# Shaping a minibinder against a TipAS domain

The target is a TipAS antibiotic-recognition domain-containing protein from Mycolicibacterium, and the binder is a helical miniprotein of 83 residues. All structures and binding effects described here come from computation and have not been measured in a laboratory.

Target sequence: MLESSDANPGVPTVNASEAITLYLEHYPGRNDAEFLARYGADHTPAAEQLVRELLAEAMTVQPDWTRMSLNDAGDHVQSVMHERHPELSAEALASIGNYYTYLMR

Starting binder sequence: MSEEEIVRELIEELKEVFKENAEGNIELEAFGRSTIKQMKERLEKILKLPPEERREALAKFRAYLESRKVYLRELFEEMRENQ

Computed backbone of the complex, before any changes:
Amino acid sequence: MLESSDANPGVPTVNASEAITLYLEHYPGRNDAEFLARYGADHTPAAEQLVRELLAEAMTVQPDWTRMSLNDAGDHVQSVMHERHPELSAEALASIGNYYTYLMR
Amino acid sequence: MSEEEIVRELIEELKEVFKENAEGNIELEAFGRSTIKQMKERLEKILKLPPEERREALAKFRAYLESRKVYLRELFEEMRENQ
């Protein structure tokens, strides 16, 4: 049937784990060309917004710095983000942790 | 100027670093707000310490803040050059 496979060819579901991992692949460098190639001009803005909102959320997590090293804090952020967003893959969570620890060093 | 006042001034200087470099980027703005909140909270915890512990903690925190300011300026400069 014509509608089952092609009904929404221009509106792919953005996978948050894939988007985060790709966005941060060369962090602190940018990955704009590969990100644009993956999502296209039509969907890149939404994918970027999704990633940036999740990264902003990760930066609001407040580790107990009296008890945690930088690496402990990165693990804590990953655990909190996993609890809040159980769909995030281990790879995406590791990318978030690296992002967090790089900025907080 | 007291050590506490110097530390408070350094926190305000960090706030200005974020204001100058993170405006318009929601992830970096969140990073800045979180950083400033953490620094103020750490100062408040330090100020609750016994006097002998407080003096040493303030000195270490001041050194940390000065190092943090340098790091963030270098980080933001690197981000601009790699855009």

The site on the target spans two helical stretches, Arg52 to Thr60 and Tyr99 to Met104, bordered by loops carrying Pro28, Gln62, Trp65 and Arg105. The binder meets it with its second and third helices. Every substitution is in the binder, and each candidate is built from and compared with the running best, initially the starting design.

## Ser34Arg

For Ser34Arg, the predicted verdict is strongly detrimental. The original serine, on helix 2, hydrogen-bonds to the backbone of target Met59 and to target Gln62. With arginine, no reliable complex emerges, so the new contacts are unknown. A long, charged side chain probably cannot fit where a small hydroxyl reaches the target's main chain.

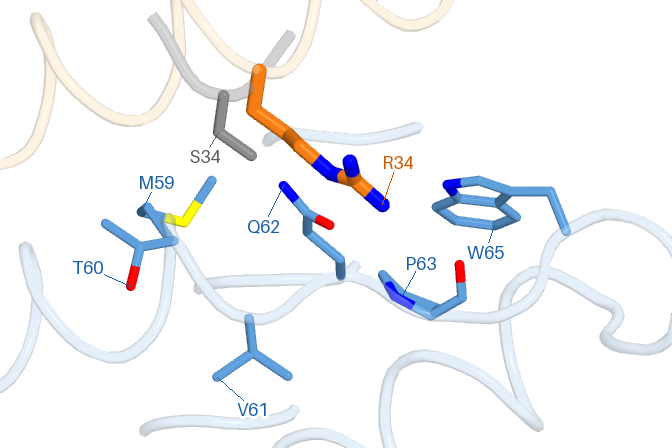
Ser34Arg near target Met59, Thr60 and Gln62, with the old side chain gray, the new one orange and target residues blue. The close-ups each come from a single predicted structure, whose polar contacts are dashed; some don't hold up in repeat predictions, and the text doesn't count them.

## Ser34Glu, Gln38Met and Glu78Leu

Together, Ser34Glu, Gln38Met and Glu78Leu push predicted binding downward. Glu34 loses the serine's hydrogen bonds and only grazes the target. Met38 lies against target Trp65 and Met104 but lacks the glutamine's bond to Trp65, while Leu78 on helix 3 settles on target Pro28. The added nonpolar contact apparently fails to repay the lost polar bonds.

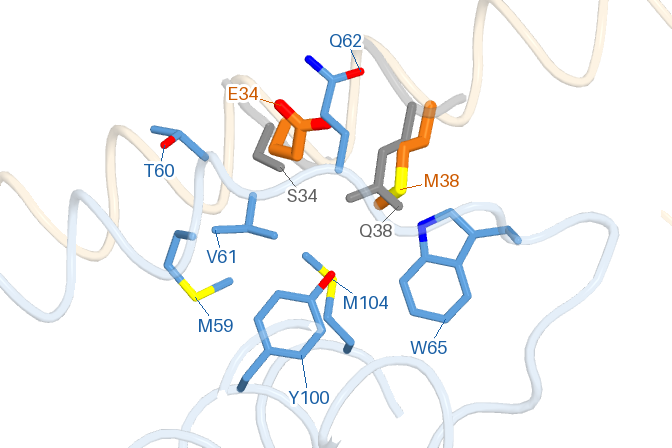
Gln38Met and Ser34Glu near target Met59, Gln62, Trp65 and Met104.

## Phe31Leu

With Phe31Leu, predicted binding is enhanced. Leucine occupies the same hydrophobic patch as phenylalanine, formed by target Met59, Leu103 and Met104. Elsewhere, binder Ile26 gains contact with target Ala56, and binder Glu78 with target Pro28. The smaller side chain may let the helices seat more closely. This candidate becomes the running best.

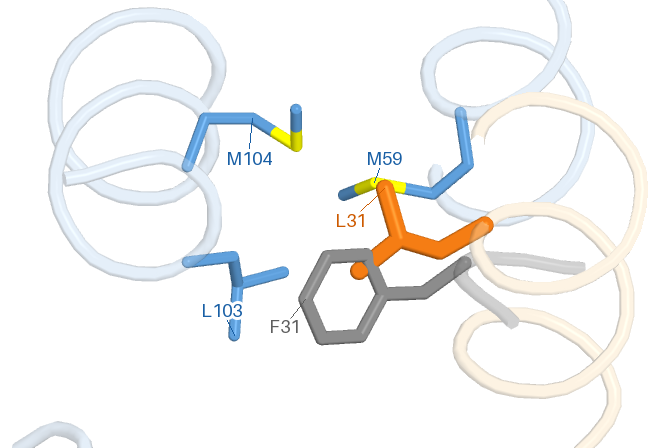
Phe31Leu beside target Met59, Leu103 and Met104.

## Gln38Ala, Met39His and Arg68His

The combination of Gln38Ala, Met39His and Arg68His is judged strongly beneficial in the model. Ala38 gives up target Trp65 and rests on Gln62, and position 39 has no stable contact before or after. On helix 3, His68 retains the arginine's backbone bond to target Leu103 and its packing on Met104, but not the bond to Arg105.

Binder Leu31 now reaches target Tyr100, and binder Tyr64 bonds to the backbone of target Met104. Shorter side chains may permit a better overall fit, although no one substitution can be credited. All three are carried forward.

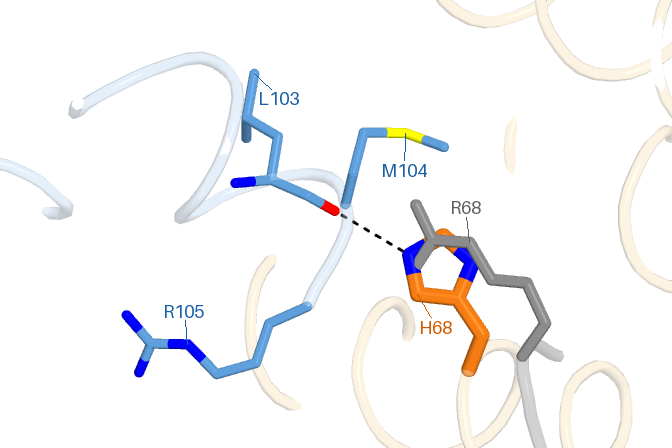
Arg68His beside target Leu103, Met104 and Arg105.

## Ala30Ile, Lys37Glu and Tyr71Phe

Ala30Ile, Lys37Glu and Tyr71Phe drive predicted binding sharply downward. Ile30 spreads from target Ala56 onto Met59 and Thr60, and Glu37 bonds to target Gln62 as lysine does. Phe71, on helix 3, still packs against the target but has no hydroxyl to bond to the Tyr102 backbone. That loss, or crowding at position 30, could be responsible.

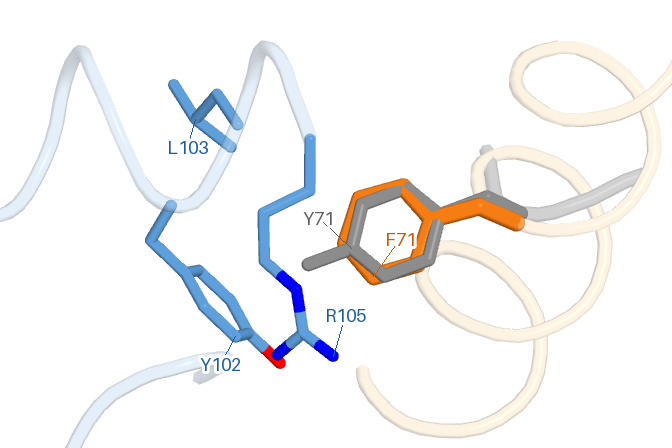
Tyr71Phe beside target Tyr102, Leu103 and Arg105.

## Ser34His, Thr35Val and Tyr71Asp

In the candidate bearing Ser34His, Thr35Val and Tyr71Asp, predicted binding is greatly diminished. The model cannot place it with confidence. The replaced serine and tyrosine both bond to the target's backbone, and the threonine rests on target Met104. Disturbing both helices at once plausibly leaves too little to hold the binder in place.

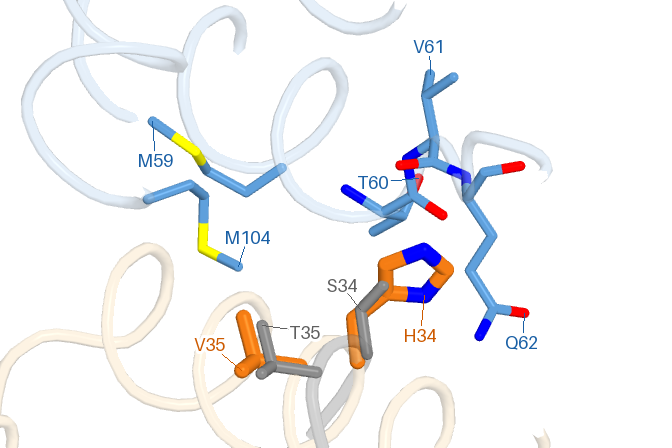
Ser34His and Thr35Val, laid onto the earlier design's pose, near target Met59, Gln62 and Met104.

## Ile26Glu, His68Arg and Tyr71Phe

The computed verdict on Ile26Glu, His68Arg and Tyr71Phe is strongly unfavorable. Ile26, early in helix 2, lies across target Arg52, Glu53 and Ala56, which glutamate merely brushes. Arg68 regains its bond to the target Arg105 backbone, but Phe71 forfeits the one to Tyr102, and binder Leu31 leaves target Tyr100. The losses seem to outweigh the gain.

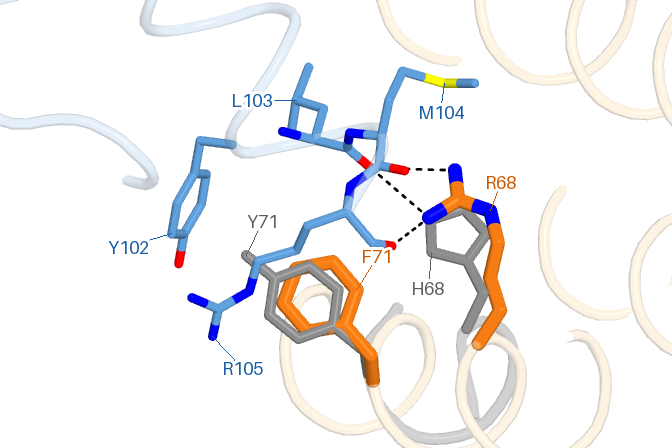
His68Arg and Tyr71Phe beside target Tyr102, Leu103, Met104 and Arg105.

## Glu41Lys

Glu41Lys moves predicted binding essentially nowhere. The glutamate, farther along helix 2, hardly meets target Gln62, whereas lysine hydrogen-bonds to it. A bond between flexible side chains may gain little over their bonds to water. The running best is unchanged.

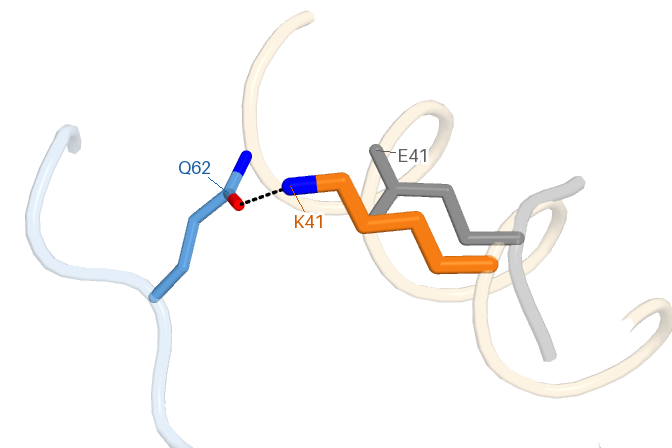
Glu41Lys beside target Gln62.

## His68Asn, Leu72Met and Asn82Leu

With His68Asn, Leu72Met and Asn82Leu, expected binding is much reduced. Asn68 loses the histidine's backbone bond to target Leu103 and its packing on Met104, and binder Leu31 slips from target Tyr100. Position 72 remains marginal, while Leu82, near the binder's end, adds target Pro28 to its contact with Gly29. Asparagine's shorter reach is a likely cause, though it is not tested alone.

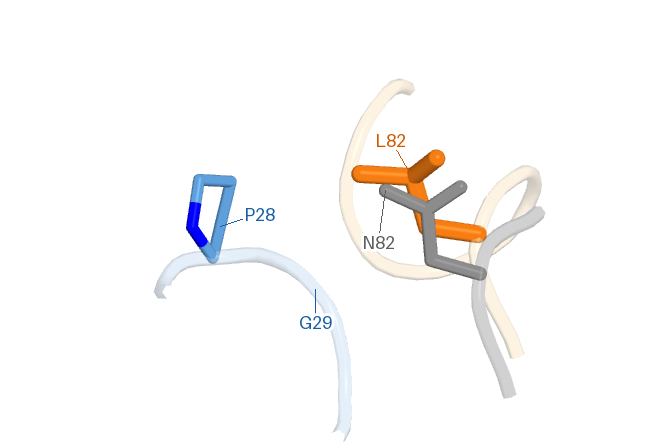
Asn82Leu beside target Pro28 and Gly29.

## Val17Leu, Leu31Tyr and Tyr71Phe

Val17Leu, Leu31Tyr and Tyr71Phe are jointly predicted to be very detrimental. Position 17, on helix 1, stays clear of the interface. Tyr31 bonds to the target Leu103 backbone but loses Tyr100, and Phe71 again lacks the bond to target Tyr102. Binder Ile26 and Glu27 both leave target Ala56, suggesting that the larger ring displaces helix 2.

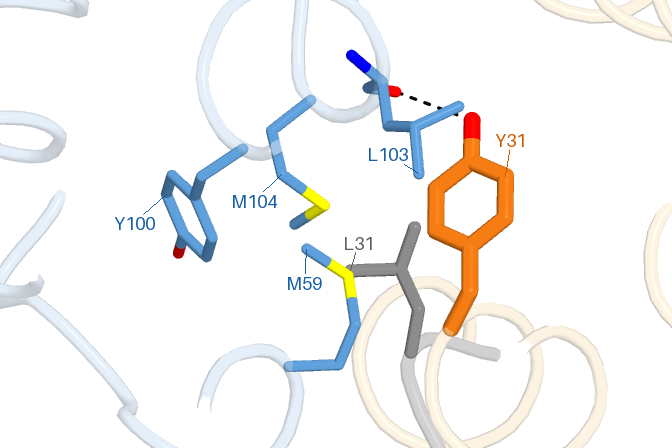
Leu31Tyr among target Met59, Tyr100, Leu103 and Met104.

## Ile26His, Ser34Glu and Gln83Asp

Ile26His, Ser34Glu and Gln83Asp send modelled binding steeply down. His26 makes only glancing contact with target Arg52 and Ala56. Glu34 leans on target Thr60 without the serine's bond to Met59. The terminal Asp83 forms a salt bridge with target Arg30, but this peripheral gain apparently cannot offset the losses on helix 2.

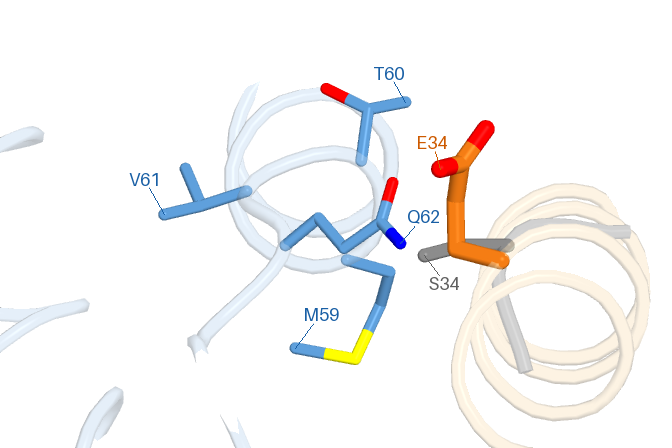
Ser34Glu near target Met59, Thr60 and Gln62.

## Ile26Asn

With Ile26Asn alone, predicted binding is greatly weakened. Isoleucine's packing on target Arg52, Glu53 and Ala56 dwindles to faint contact with Arg52 and Ala56. Despite its charges, this surface seems to need a nonpolar partner, which can cover the alanine and the hydrocarbon stems of its neighbors. The glutamate and histidine candidates fit the same reading.

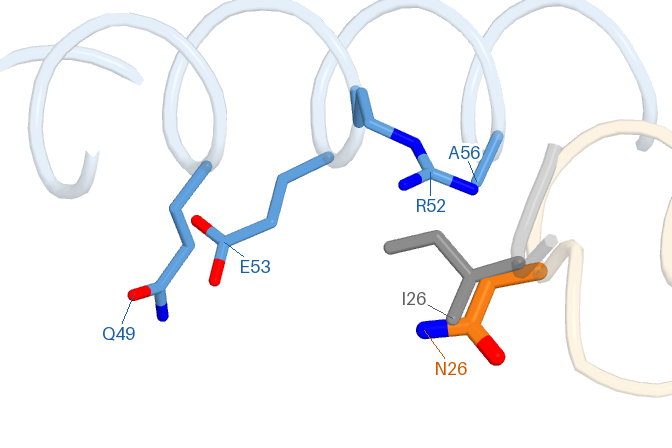
Ile26Asn beside target Arg52, Glu53 and Ala56.

## Lys37Ile, Glu41Lys and Leu75Ile

For Lys37Ile, Glu41Lys and Leu75Ile, the predicted verdict is beneficial. Ile37 replaces a hydrogen bond to target Gln62 with packing, and Lys41 now bonds to that glutamine. On helix 3, Ile75 keeps target Tyr102 but releases Pro28 and Leu103.

Since Glu41Lys alone is neutral, the gain probably involves one or both isoleucines, perhaps through the new division of labor around target Gln62. This candidate becomes the running best.

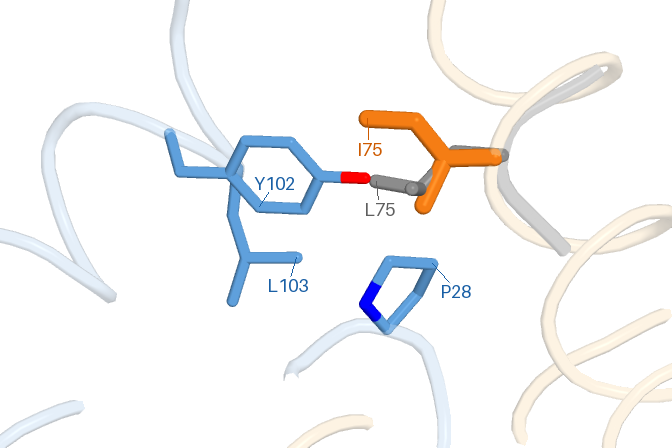
Leu75Ile near target Pro28, Tyr102 and Leu103.

## Ile37Lys, Ala38Gln and Tyr64Phe

Ile37Lys, Ala38Gln and Tyr64Phe shift predicted binding downward. Gln38 packs on target Gln62 and Trp65, but Lys37 scarcely reaches Gln62, and binder Lys41 loses its bond there. Lacking a hydroxyl, binder Phe64 cannot bond to the target Met104 backbone and makes no stable contact. Any of these losses could contribute.

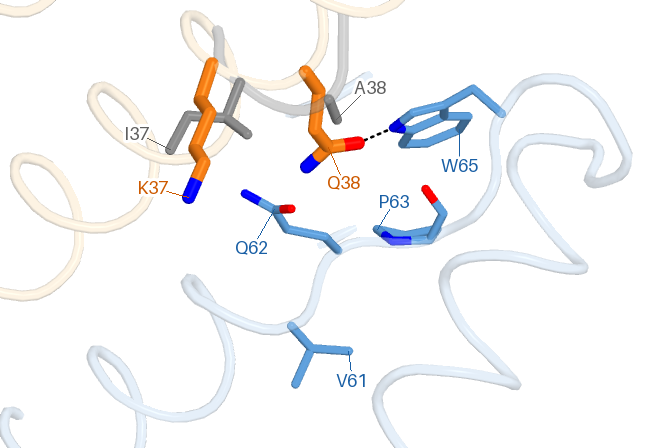
Ala38Gln and Ile37Lys near target Gln62, Pro63 and Trp65.

## Ile26Glu, Leu31Phe and Ile75Leu

In the candidate with Ile26Glu, Leu31Phe and Ile75Leu, computed binding is greatly diminished. Glu26 has no lasting contact with the target, Phe31 loses target Tyr100, and Leu75 regains target Leu103. The result agrees with the single substitutions that favor isoleucine at 26 and leucine at 31.

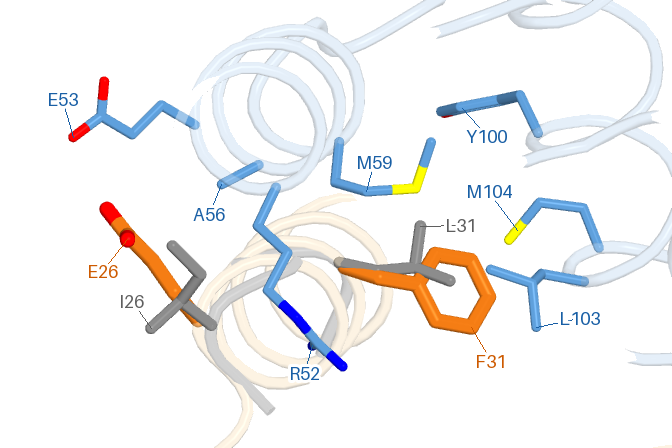
Leu31Phe and Ile26Glu near target Arg52, Ala56, Met59, Tyr100 and Leu103.

## Lys45Tyr

Lys45Tyr is inconsequential in the prediction. The lysine, late in helix 2, forms a salt bridge with target Asp64 and rests on Thr66, and tyrosine keeps only the latter contact. This outlying charge pair appears dispensable. The running best retains lysine.

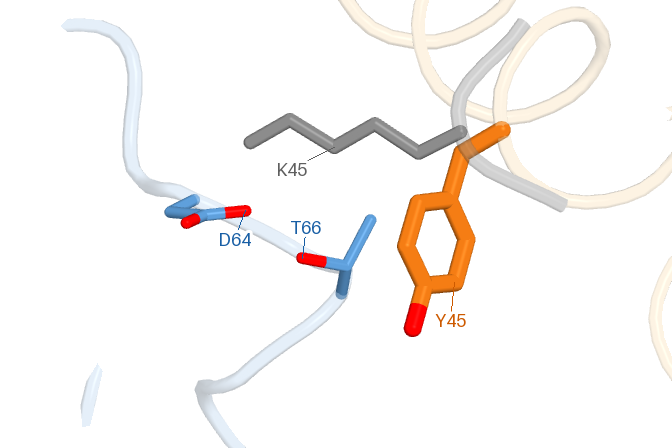
Lys45Tyr beside target Asp64 and Thr66.

## Leu14Ile, Arg42Ala and Met79Ile

Leu14Ile, Arg42Ala and Met79Ile leave predicted binding about where it is. Position 14 lies away from the target, Ala42 surrenders most of the arginine's contact with target Trp65 and Thr66, and Ile79 sits on target Pro28 as methionine does. The rim seems tolerant, and none of these substitutions is kept.

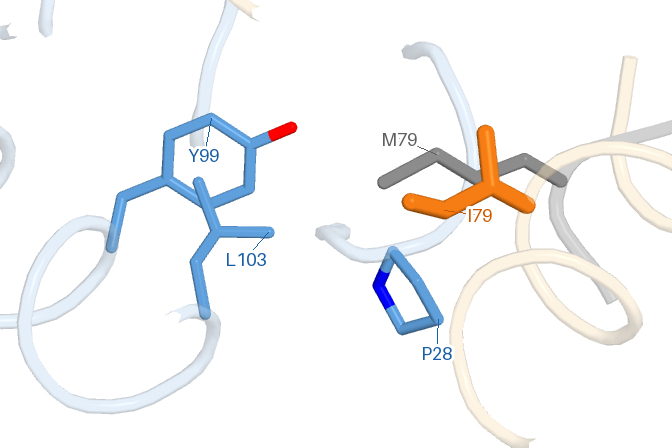
Met79Ile near target Pro28, Tyr99 and Leu103.

## Leu31Tyr

With Leu31Tyr alone, predicted binding is severely diminished. Tyrosine again bonds to the target Leu103 backbone and loses Tyr100. Binder Ile26, Ser34 and Thr35 lose their packing on target Ala56, Thr60 and Met104, respectively. As with phenylalanine, the ring probably keeps helix 2 from seating well, and the new hydrogen bond does not compensate.

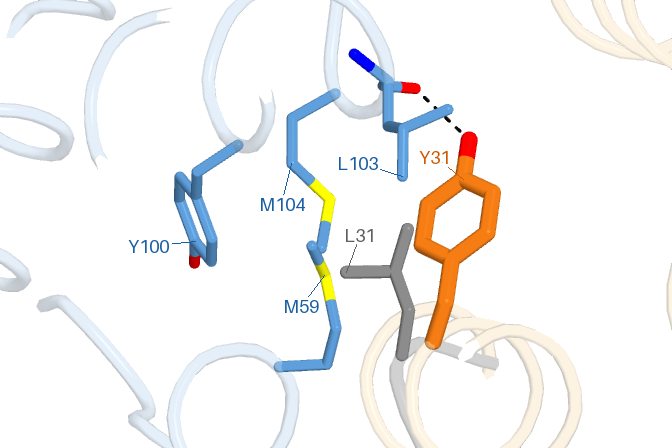
Leu31Tyr among target Met59, Tyr100, Leu103 and Met104.

## Leu28Ile, Ser34Gly and Lys41Ala

The predicted verdict on Leu28Ile, Ser34Gly and Lys41Ala is strongly detrimental. No dependable complex is found. In the running best, binder Leu28 packs on target Leu103, Ser34 bonds to target Met59, and Lys41 bonds to target Gln62. Glycine removes the hydroxyl and tends to loosen helices, so smallness alone may not suffice at 34, although the other substitutions could share the blame.

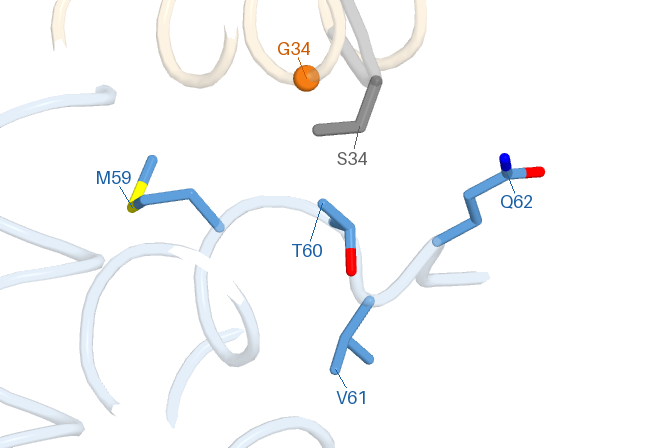
Ser34Gly near target Met59, Thr60 and Gln62.

## The resulting design

The best design overall carries Phe31Leu, Lys37Ile, Gln38Ala, Met39His, Glu41Lys, Arg68His and Leu75Ile. It is predicted to bind far better than the starting design, and its interface is modelled with confidence.

Final binder sequence: MSEEEIVRELIEELKEVFKENAEGNIELEALGRSTIIAHKKRLEKILKLPPEERREALAKFRAYLESHKVYLREIFEEMRENQ

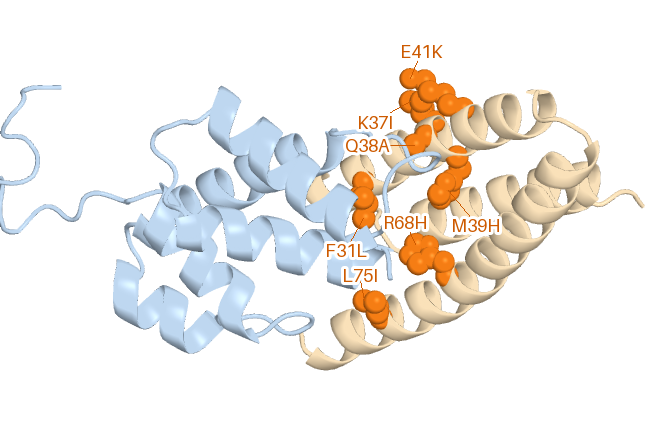
The whole final complex, with the target pale blue, the binder pale orange and side chains that differ from the start as orange spheres.

## What this target wants from a binder

The predictions favor a close-fitting helix 2. Binder Ile26 supplies a nonpolar cover for target Arg52, Glu53 and Ala56. Leu31 fills the patch of target Met59, Tyr100, Leu103 and Met104 better than either aromatic residue tried. Ser34 offers a small hydroxyl to the target Met59 backbone.

On helix 3, they favor hydrogen-bond donors that reach the target's main chain: binder Tyr71, His68 and Tyr64, directed at target Tyr102, Leu103 and Met104, respectively. Binder Ile37, Ala38 and Lys41 near target Gln62, and Ile75 on target Tyr102, also belong to the favored design. Support for all these choices comes from combined substitutions.

The models argue against polar residues at binder position 26, rings at 31, replacing Ser34 and, less directly, removing the tyrosine hydroxyls. Positions 42, 45 and 79 appear more forgiving, and added contacts at the rim are not predicted to rescue a disturbed center.